Researcher: The target is phosphoglycolate phosphatase from Cyanophyceae: MAIKVIIFDFDGTIADTYQAVVDITNGLSSEFGYKPLDEETLQLLKDLSSKDIVRKSEISLFKLSFLLRRVRKELGKQIQDLEPISGMPELLEKLKQHNYTLGIITSNAKENVMAFLQKRELEHLFDFVYSGATIFGKHRIINHVSKKYQFSKQEVMYVGDETRDIRSAQKSNVAVIAVTWGFNSNKILNQYQPDFLAEHPSDISHAVLKF

The starting design is a 94-residue minibinder: MSEDEKLPAIVAALLKLYEKDGLGAVKAAIKRITKDQDEYNDLVHLYVQAFVDKFGATDREIRRMGRLFLDDPLDREDFLEFMGVDPDDDDDDV

Here is the predicted structure of the unmutated complex.
Amino acid sequence: MAIKVIIFDFDGTIADTYQAVVDITNGLSSEFGYKPLDEETLQLLKDLSSKDIVRKSEISLFKLSFLLRRVRKELGKQIQDLEPISGMPELLEKLKQHNYTLGIITSNAKENVMAFLQKRELEHLFDFVYSGATIFGKHRIINHVSKKYQFSKQEVMYVGDETRDIRSAQKSNVAVIAVTWGFNSNKILNQYQPDFLAEHPSDISHAVLKF
Amino acid sequence: MSEDEKLPAIVAALLKLYEKDGLGAVKAAIKRITKDQDEYNDLVHLYVQAFVDKFGATDREIRRMGRLFLDDPLDREDFLEFMGVDPDDDDDDV
């Protein structure tokens, strides 16, 4: 079956939020009781899965869950000042011209995503945006979207920058493109065996057209 | 008060409920106070994290809590992954 629906993660995939997230995380370090992340540590973290990061965390999982919520809130204060990933607006316009249904599934807050998309005049390109307060369950949202829009799983392509995105797509039996310009390194993304690896937004159109 | 600002107090109350009436009472309470499966799952994650912080738990006990709270196997996989717990090596064949 040909791909008809392309679903993107937001942070590190569409929006260039990595450095803002790092800066906010380091700004919160004294409040949450961990050592600020230096460049060496940040490079190591790019090679780690979410499970590995949790296991190496200096703070409890309960505190980590609230840290992540706080980072999302602080990111919202500056989201309109951040840029799309270079080449991403052109990709999205090209995909829309080819009549793909485009969506976003994200752990970021919906208001953050909408503020970013509106500022950059990208909102009209997306047929849906699903976000939630939950840190988990992207596979549930992928399944919900497939049912709501009446697409088979074989017609859906997921695009994300983290190992969690690859796992969520695999759990939902949808194809996945991993992008190398986001939060996780090429190295760890390859270990999770995505269907395609993209180094530039234009690679996404080439991968999707092969389906 | 935002919804996120209420969560620590809600979790604290659930921990007290556990001490009084056990995990079954906690499950029922979470089900009653959440509006859909996504909220339910989110509060379960927070509760178990707080439970582990306060009381400790082995990987086996965490797997058992996942089975008690979460019926969907994929939801249980997400739960265990975030908790840093491997899929059951000595599963009770569930």
């Amino acid at each position: 079956m040909a791909i008809k629906v392309i679903i993107f993660d937001f942070d590190g995939t569409i929006a260039d939020t990595y450095q803002a997230v790092v800066d906010i995380t380091n700004g919160l370090s004294s409040e949450f009781g961990y050592k600020p992340l230096d460049e060496e540590t940040l490079q190591l973290l790019k090679d780690l899965s979410s499970k590995d990061i949790v296991r190496k965390s200096e703070i409890s999982l309960f505190k980590l869950s609230f840290l992540l919520r706080r980072v999302r809130k602080e990111l919202g204060k500056q989201i309109q000042d951040l840029e799309p990933i270079s080449g991403m607006p052109e990709l999205l316009e090209k995909l829309k011209q080819h009549n793909y249904t485009l969506g976003i599934i994200t752990s970021n807050a919906k208001e953050n995503v909408m503020a970013f998309l509106q500022k950059r005049e990208l909102e009209h390109l997306f047929d849906f945006v699903y976000s939630g307060a939950t840190i988990f369950g992207k596979h549930r949202i992928i399944n919900h979207v497939s049912k709501k829009y009446q697409f088979s799983k074989q017609e859906v392509m997921y695009v994300g920058d983290e190992t969690r995105d690859i796992r969520s797509a695999q759990k939902s039996n949808v194809a996945v493109i991993a992008v190398t310009w986001g939060f996780n390194s090429n190295k760890i993304l390859n270990q999770y065996q995505p269907d395609f690896l993209a180094e530039h937004p234009s690679d996404i159109s080439h991968a999707v057209l092969k389906f | 008060m935002s919804e996120d600002e209420k969560l620590p107090a809600i979790v604290a109350a659930l921990l007290k409920l556990y001490e009084k009436d056990g995990l079954g009472a906690v499950k029922a309470a979470i089900k009653r106070i959440t509006k859909d499966q996504d909220e339910y799952n989110d509060l379960v994650h927070l509760y178990v994290q707080a439970f582990v912080d306060k009381f400790g738990a082995t990987d086996r006990e965490i797997r058992r809590m996942g089975r008690l709270f979460l019926d969907d196997p994929l939801d249980r996989e997400d739960f265990l992954e975030f908790m840093g717990v491997d899929p059951d090596d000595d599963d009770d064949d569930v």

How does it sit?

Modeller: Binder helices 1 and 3 cover the target's hydrophobic L61, F62 and F66. Helices 3 and 5 meet its loop around F136, while acidic binder residues pair with its K51, R55, R69, R140 and K171. The structures are computed, as is every gain or loss in binding; nothing is measured.

Researcher: What does the first round, D42E+Q49A+L74Y, do?

Modeller: It is predicted to bind worse than the parent sequence, our best design so far. Binder E42 and Y74 keep their partners, but A49 loses the hydrogen bond to target S65, and binder L46 leaves target F62 and F66. No single mutation can be blamed.

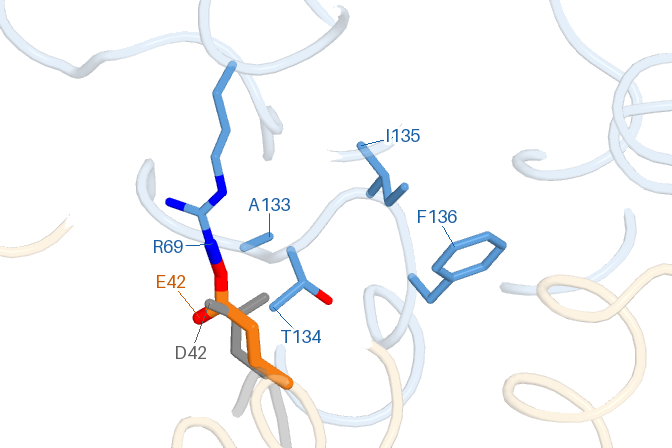
D42E near target R69 and T134, with the old side chain gray, the new one orange and target residues blue. Dashes in these pictures mark polar contacts in a single prediction; the description keeps to bonds found in a majority of the models.

Researcher: And L7R, in helix 1?

Modeller: Predicted binding is far worse. Arginine still lies against target F66, as leucine does, so the contacts alone don't explain it. A charge may be unwelcome on this hydrophobic patch.

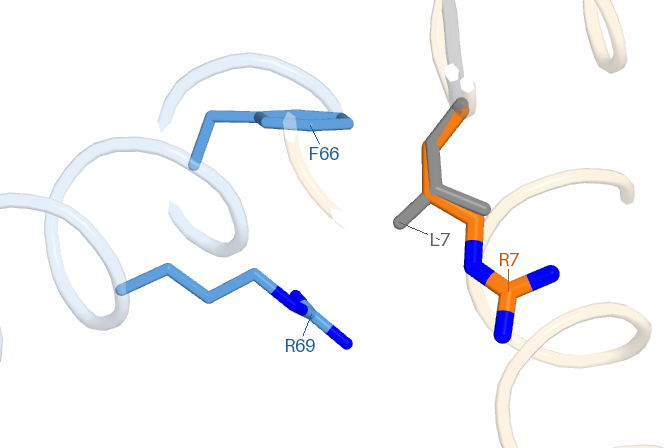
L7R beside target F66 and R69.

Researcher: What about F82M, in helix 5?

Modeller: It is predicted to bind about as well, so the parent sequence stays. Methionine, also hydrophobic, preserves the packing against target I135 and F136. New contacts from binder E77 to target R167 and binder E81 to target S50 bring no clear gain.

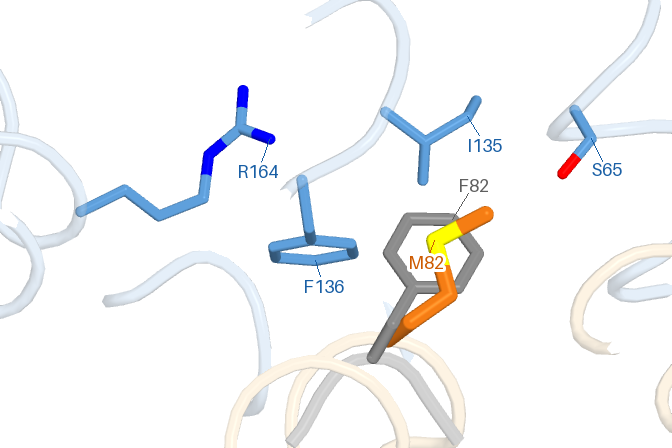
F82M beside target I135 and F136.

Researcher: And G84E, in the loop after that helix?

Modeller: That is predicted to bind far worse. The glycine backbone hydrogen-bonds to target R55, whereas the variant cannot be placed reliably. Glycine may allow a loop shape that other residues resist.

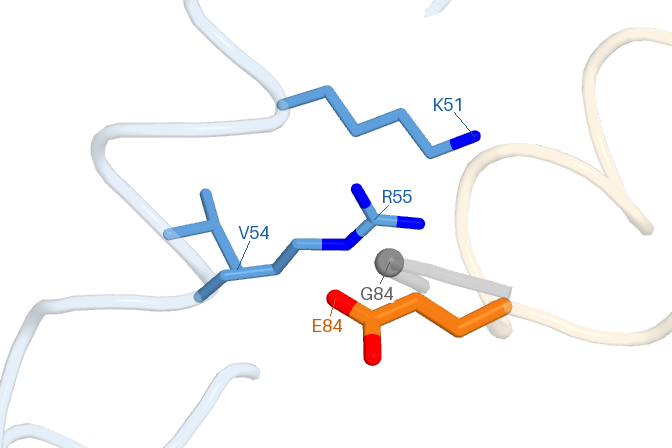
G84E near target K51, V54 and R55.

Researcher: How does L46P+D53Y+D72E fare?

Modeller: Far worse in predicted binding, with no dependable pose. In the parent sequence, L46 rests on target F62, F66 and R69, D53 hydrogen-bonds to target S60, and D72 pairs with target R140. Proline could disrupt helix 3, though its effect isn't isolated.

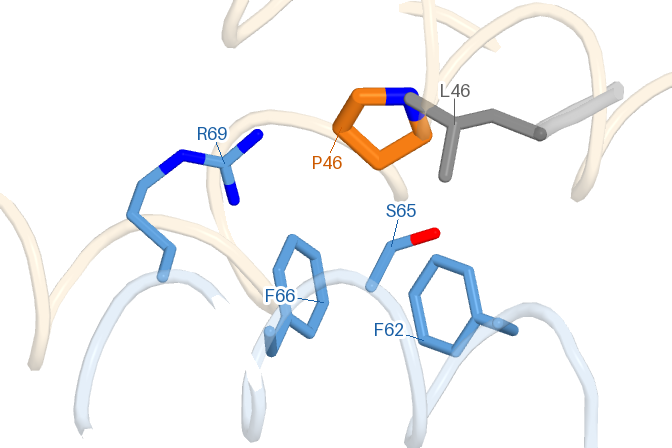
L46P among target F62, F66 and R69.

Researcher: What does D53I do alone?

Modeller: It is predicted to bind worse. Isoleucine trades the hydrogen bond to target S60 for contact with target F62. Binder D78 also loses its bond to the target's G137 backbone, and binder D86 its salt bridges to target K51 and R55. The added packing apparently doesn't compensate.

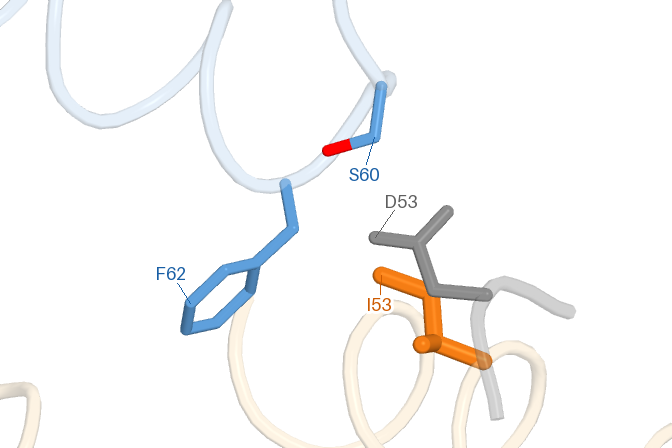
D53I beside target S60 and F62.

Researcher: And P8K+V11A+F82Q?

Modeller: The prediction is far worse binding, and the placement is uncertain. The original residues touch target F66, F62 and the I135 and F136 pair, respectively. Altering these hydrophobic contacts together may remove too much support.

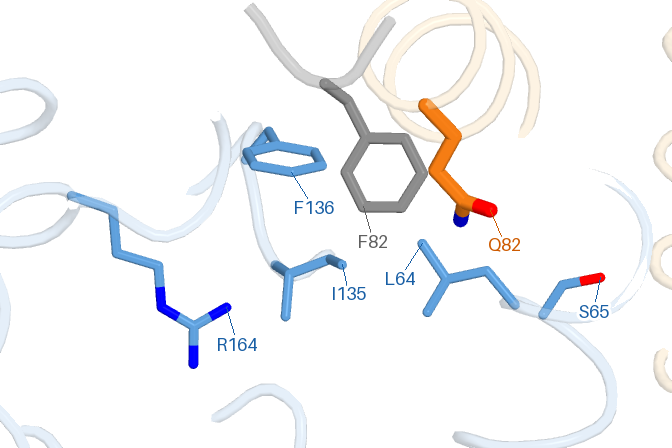
F82Q near target I135 and F136.

Researcher: What happens with N41Q+Q49V+D86W?

Modeller: It is expected to bind far worse, with no trustworthy pose. Binder N41 only grazes target R140, but valine cannot make Q49's hydrogen bond to target S65, nor tryptophan D86's salt bridges to target K51 and R55. Their shares in the result are unknown.

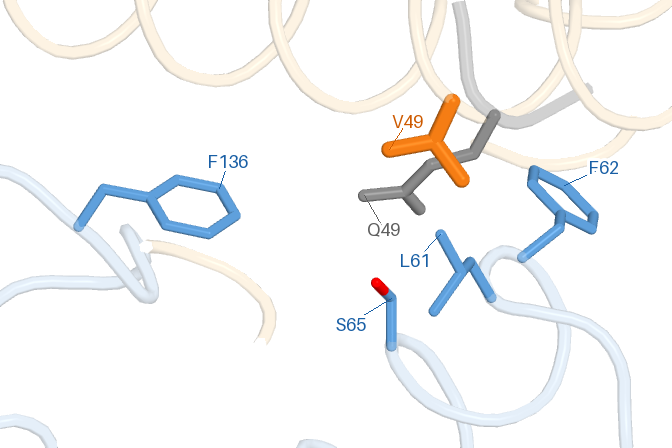
Q49V, laid onto the earlier design's pose, near target L61, F62 and S65.

Researcher: And A50L+D53H+E77D?

Modeller: Modelled binding is worse, although binder D77 gains salt bridges to target R167 and K171. Binder L50 still touches target F62, H53 meets target S60 without the old hydrogen bond, and binder L46 loses F62. The larger leucine may crowd that ring.

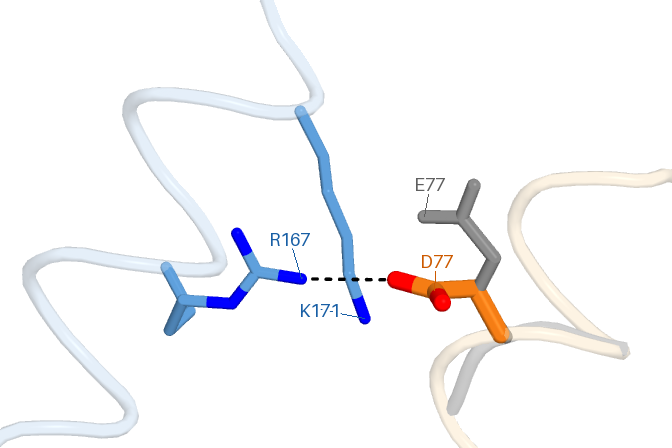
E77D beside target R167 and K171.

Researcher: What about L7A+V11M+E77D?

Modeller: This one is predicted to bind far worse and has no reliable placement. In the parent sequence, these positions touch target F66, F62 and K171, respectively. Shrinking one helix 1 side chain while lengthening another may spoil the fit.

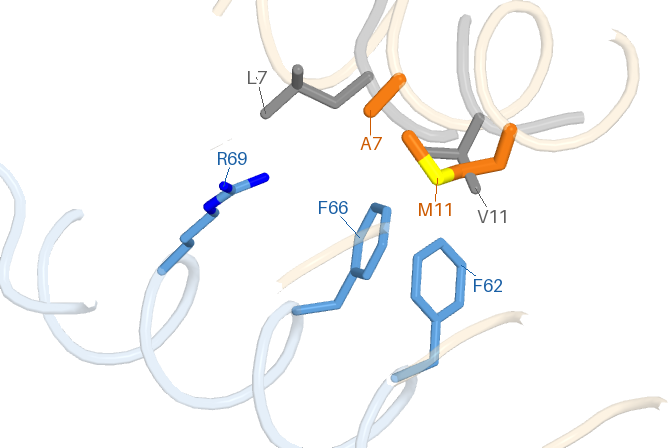
L7A and V11M near target F62 and F66.

Researcher: How does G84I compare?

Modeller: It is predicted to bind worse than the parent sequence. Packing against target K51, V54 and R55 replaces the backbone hydrogen bond, and binder D86 loses its salt bridge to R55. Both replacements at 84 suggest that this loop prefers glycine.

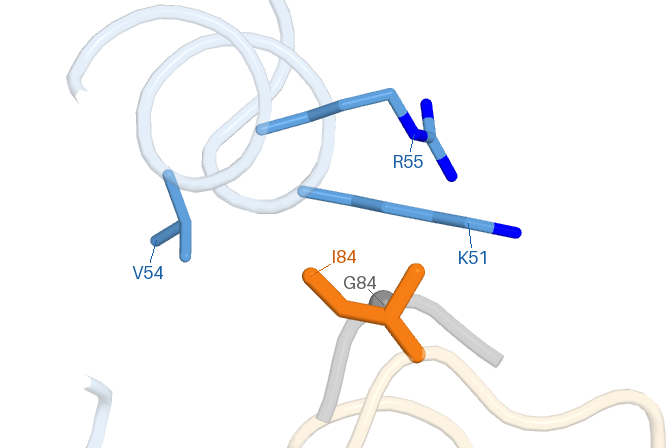
G84I beside target K51, V54 and R55.

Researcher: And V11I+L46I+A50F?

Modeller: Far worse binding is predicted, without a credible pose. All three original residues touch target F62, so extra bulk and altered branching may leave its ring too little room.

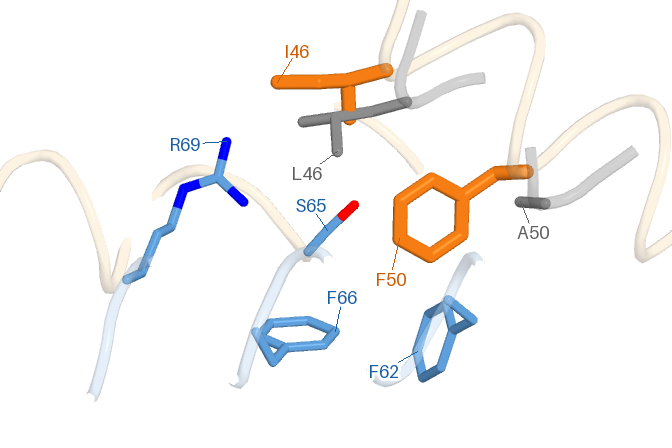
L46I and A50F near target F62 and F66.

Researcher: What does E81D do in helix 5?

Modeller: Predicted binding is essentially unchanged, and the mutation isn't kept. Glutamate only brushes target K51, R167 and K171. The shorter aspartate no longer reaches R167, which pairs with binder E77.

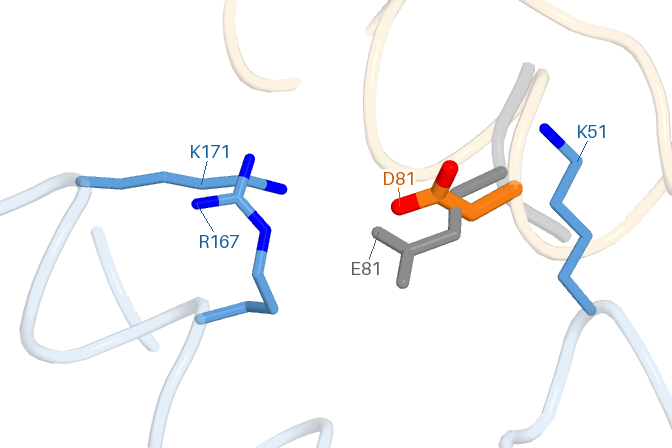
E81D near target K51, R167 and K171.

Researcher: And H45M+L46W+D75Y?

Modeller: It is computed to bind far worse, and its pose is unresolved. Binder H45 originally touches target F136, L46 sits by target F62 and F66, and D75 bonds to target H139 and R140. Tryptophan's bulk or the lost negative charge could contribute.

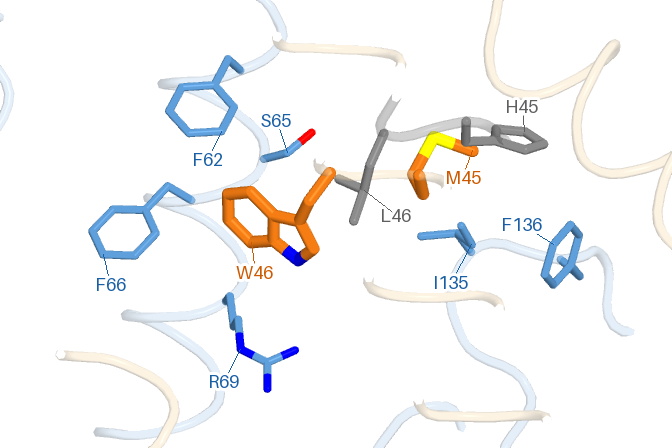
L46W and H45M near target F62, F66 and F136.

Researcher: What about D42E+Q49A+F82S?

Modeller: It is predicted to bind better and becomes the parent sequence. Binder E42 loses the salt bridge to target R69, A49 keeps target L61 and F62 but loses S65, and S82 keeps target I135 but releases F136. Binder N41, H45 and V52 gain contacts with target F136, I135 and L61, respectively, while binder Q37, L46 and D86 lose target R140, F66 and R55.

Smaller side chains may let helix 3 settle differently. The first round shares D42E+Q49A, so the difference lies in adding F82S, keeping L74, or both.

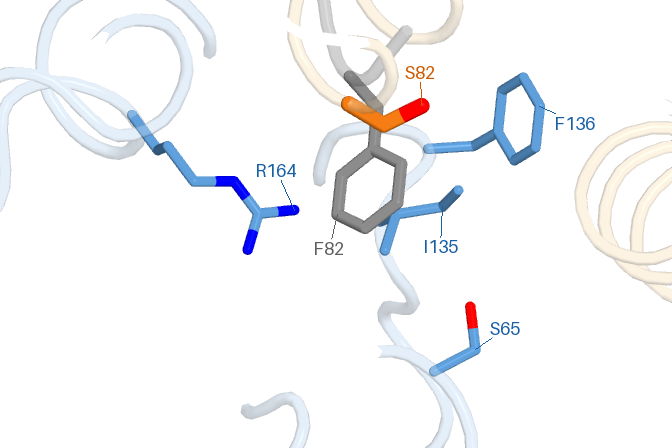
F82S beside target I135 and F136.

Researcher: On that background, what does D78V do?

Modeller: Binding is predicted to be worse. In helix 5, valine keeps target F136 and adds I135 but gives up the salt bridge to target K171, and binder S82 loses I135. The charge pair probably matters more than the added hydrophobic surface.

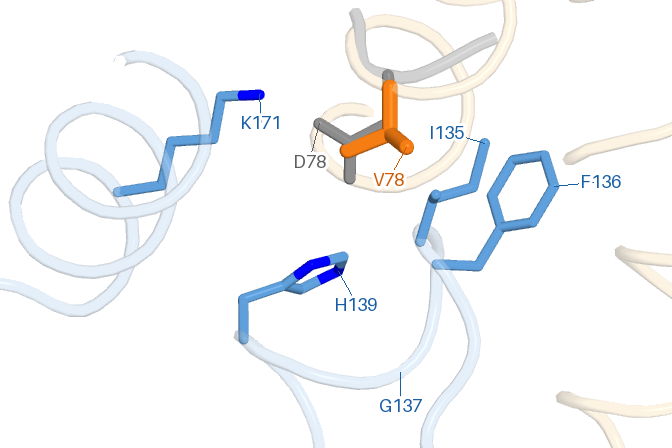
D78V near target I135, F136 and K171.

Researcher: And P8K as a single mutation?

Modeller: It is predicted to bind better and is carried forward. Proline touches target F66, while lysine reaches both F62 and F66, and binder D4 and L46 also gain contact with F66. Lysine's long hydrocarbon stem may suit the rings, and removing proline may steady helix 1. Its earlier pairing with V11A+F82Q shows how a combination can obscure a mutation's potential.

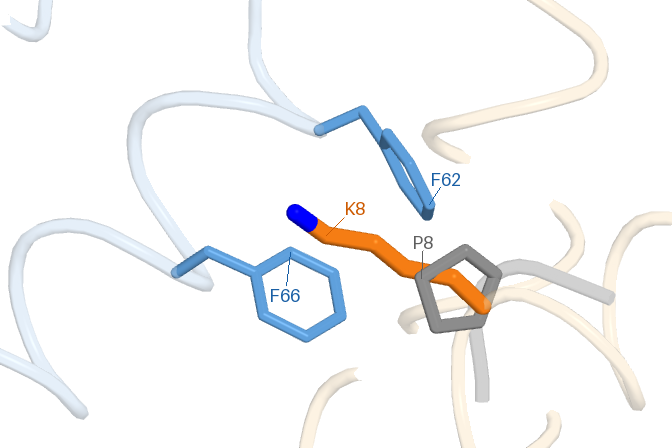
P8K beside target F62 and F66.

Researcher: What about K16E?

Modeller: Expected binding is about the same, so the parent sequence stands. Neither residue at this helix 1 position makes lasting contact with the target, which likely explains why reversing the charge matters little.

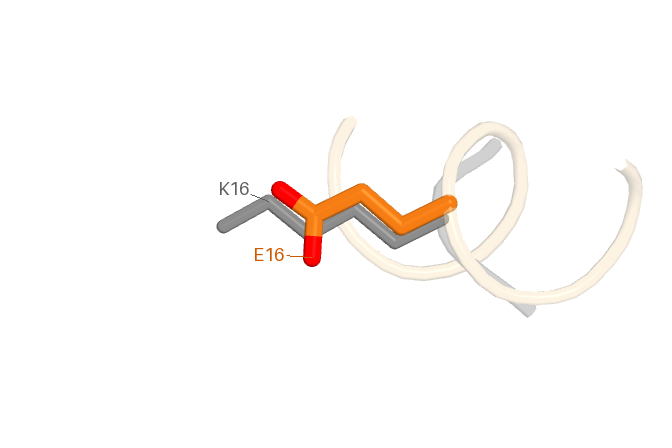
K16E, with no target residue near enough to draw.

Researcher: Which design is best overall?

Modeller: The one carrying P8K+D42E+Q49A+F82S, which is predicted to bind far better than the start, with a confidently modelled interface: MSEDEKLKAIVAALLKLYEKDGLGAVKAAIKRITKDQDEYNELVHLYVAAFVDKFGATDREIRRMGRLFLDDPLDREDFLESMGVDPDDDDDDV

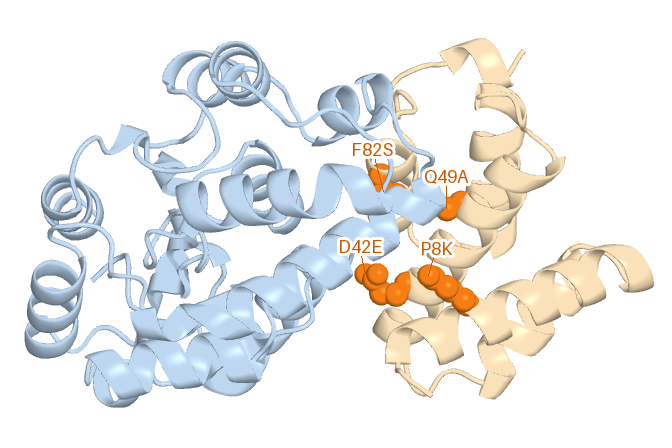
The final complex, with the target pale blue, the binder pale orange and side chains changed from the start as orange spheres.

Researcher: So what does this target want from a binder?

Modeller: The predictions favor a close, nonpolar fit around target L61, F62 and F66, supplied by binder L7, V11, L46, A49, A50, M83 and probably the stem of K8. Target I135 and F136 form another anchor, met by binder residues including N41, H45, L70, F79 and a small S82, with binder E42 hydrogen-bonding to the I135 backbone.

Around these patches, they favor acids facing the target's positive charges: binder D4 at target R69, D38 and D75 at target R140, and E77, D78 and E81 around target R167 and K171. They also favor keeping binder D53 for target S60 and binder G84 for target R55.

They disfavor arginine at binder position 7, hydrophobic replacements for D53 or D78, and replacing G84. Extra bulk around target F62 also looks risky, though that evidence comes from combined mutations.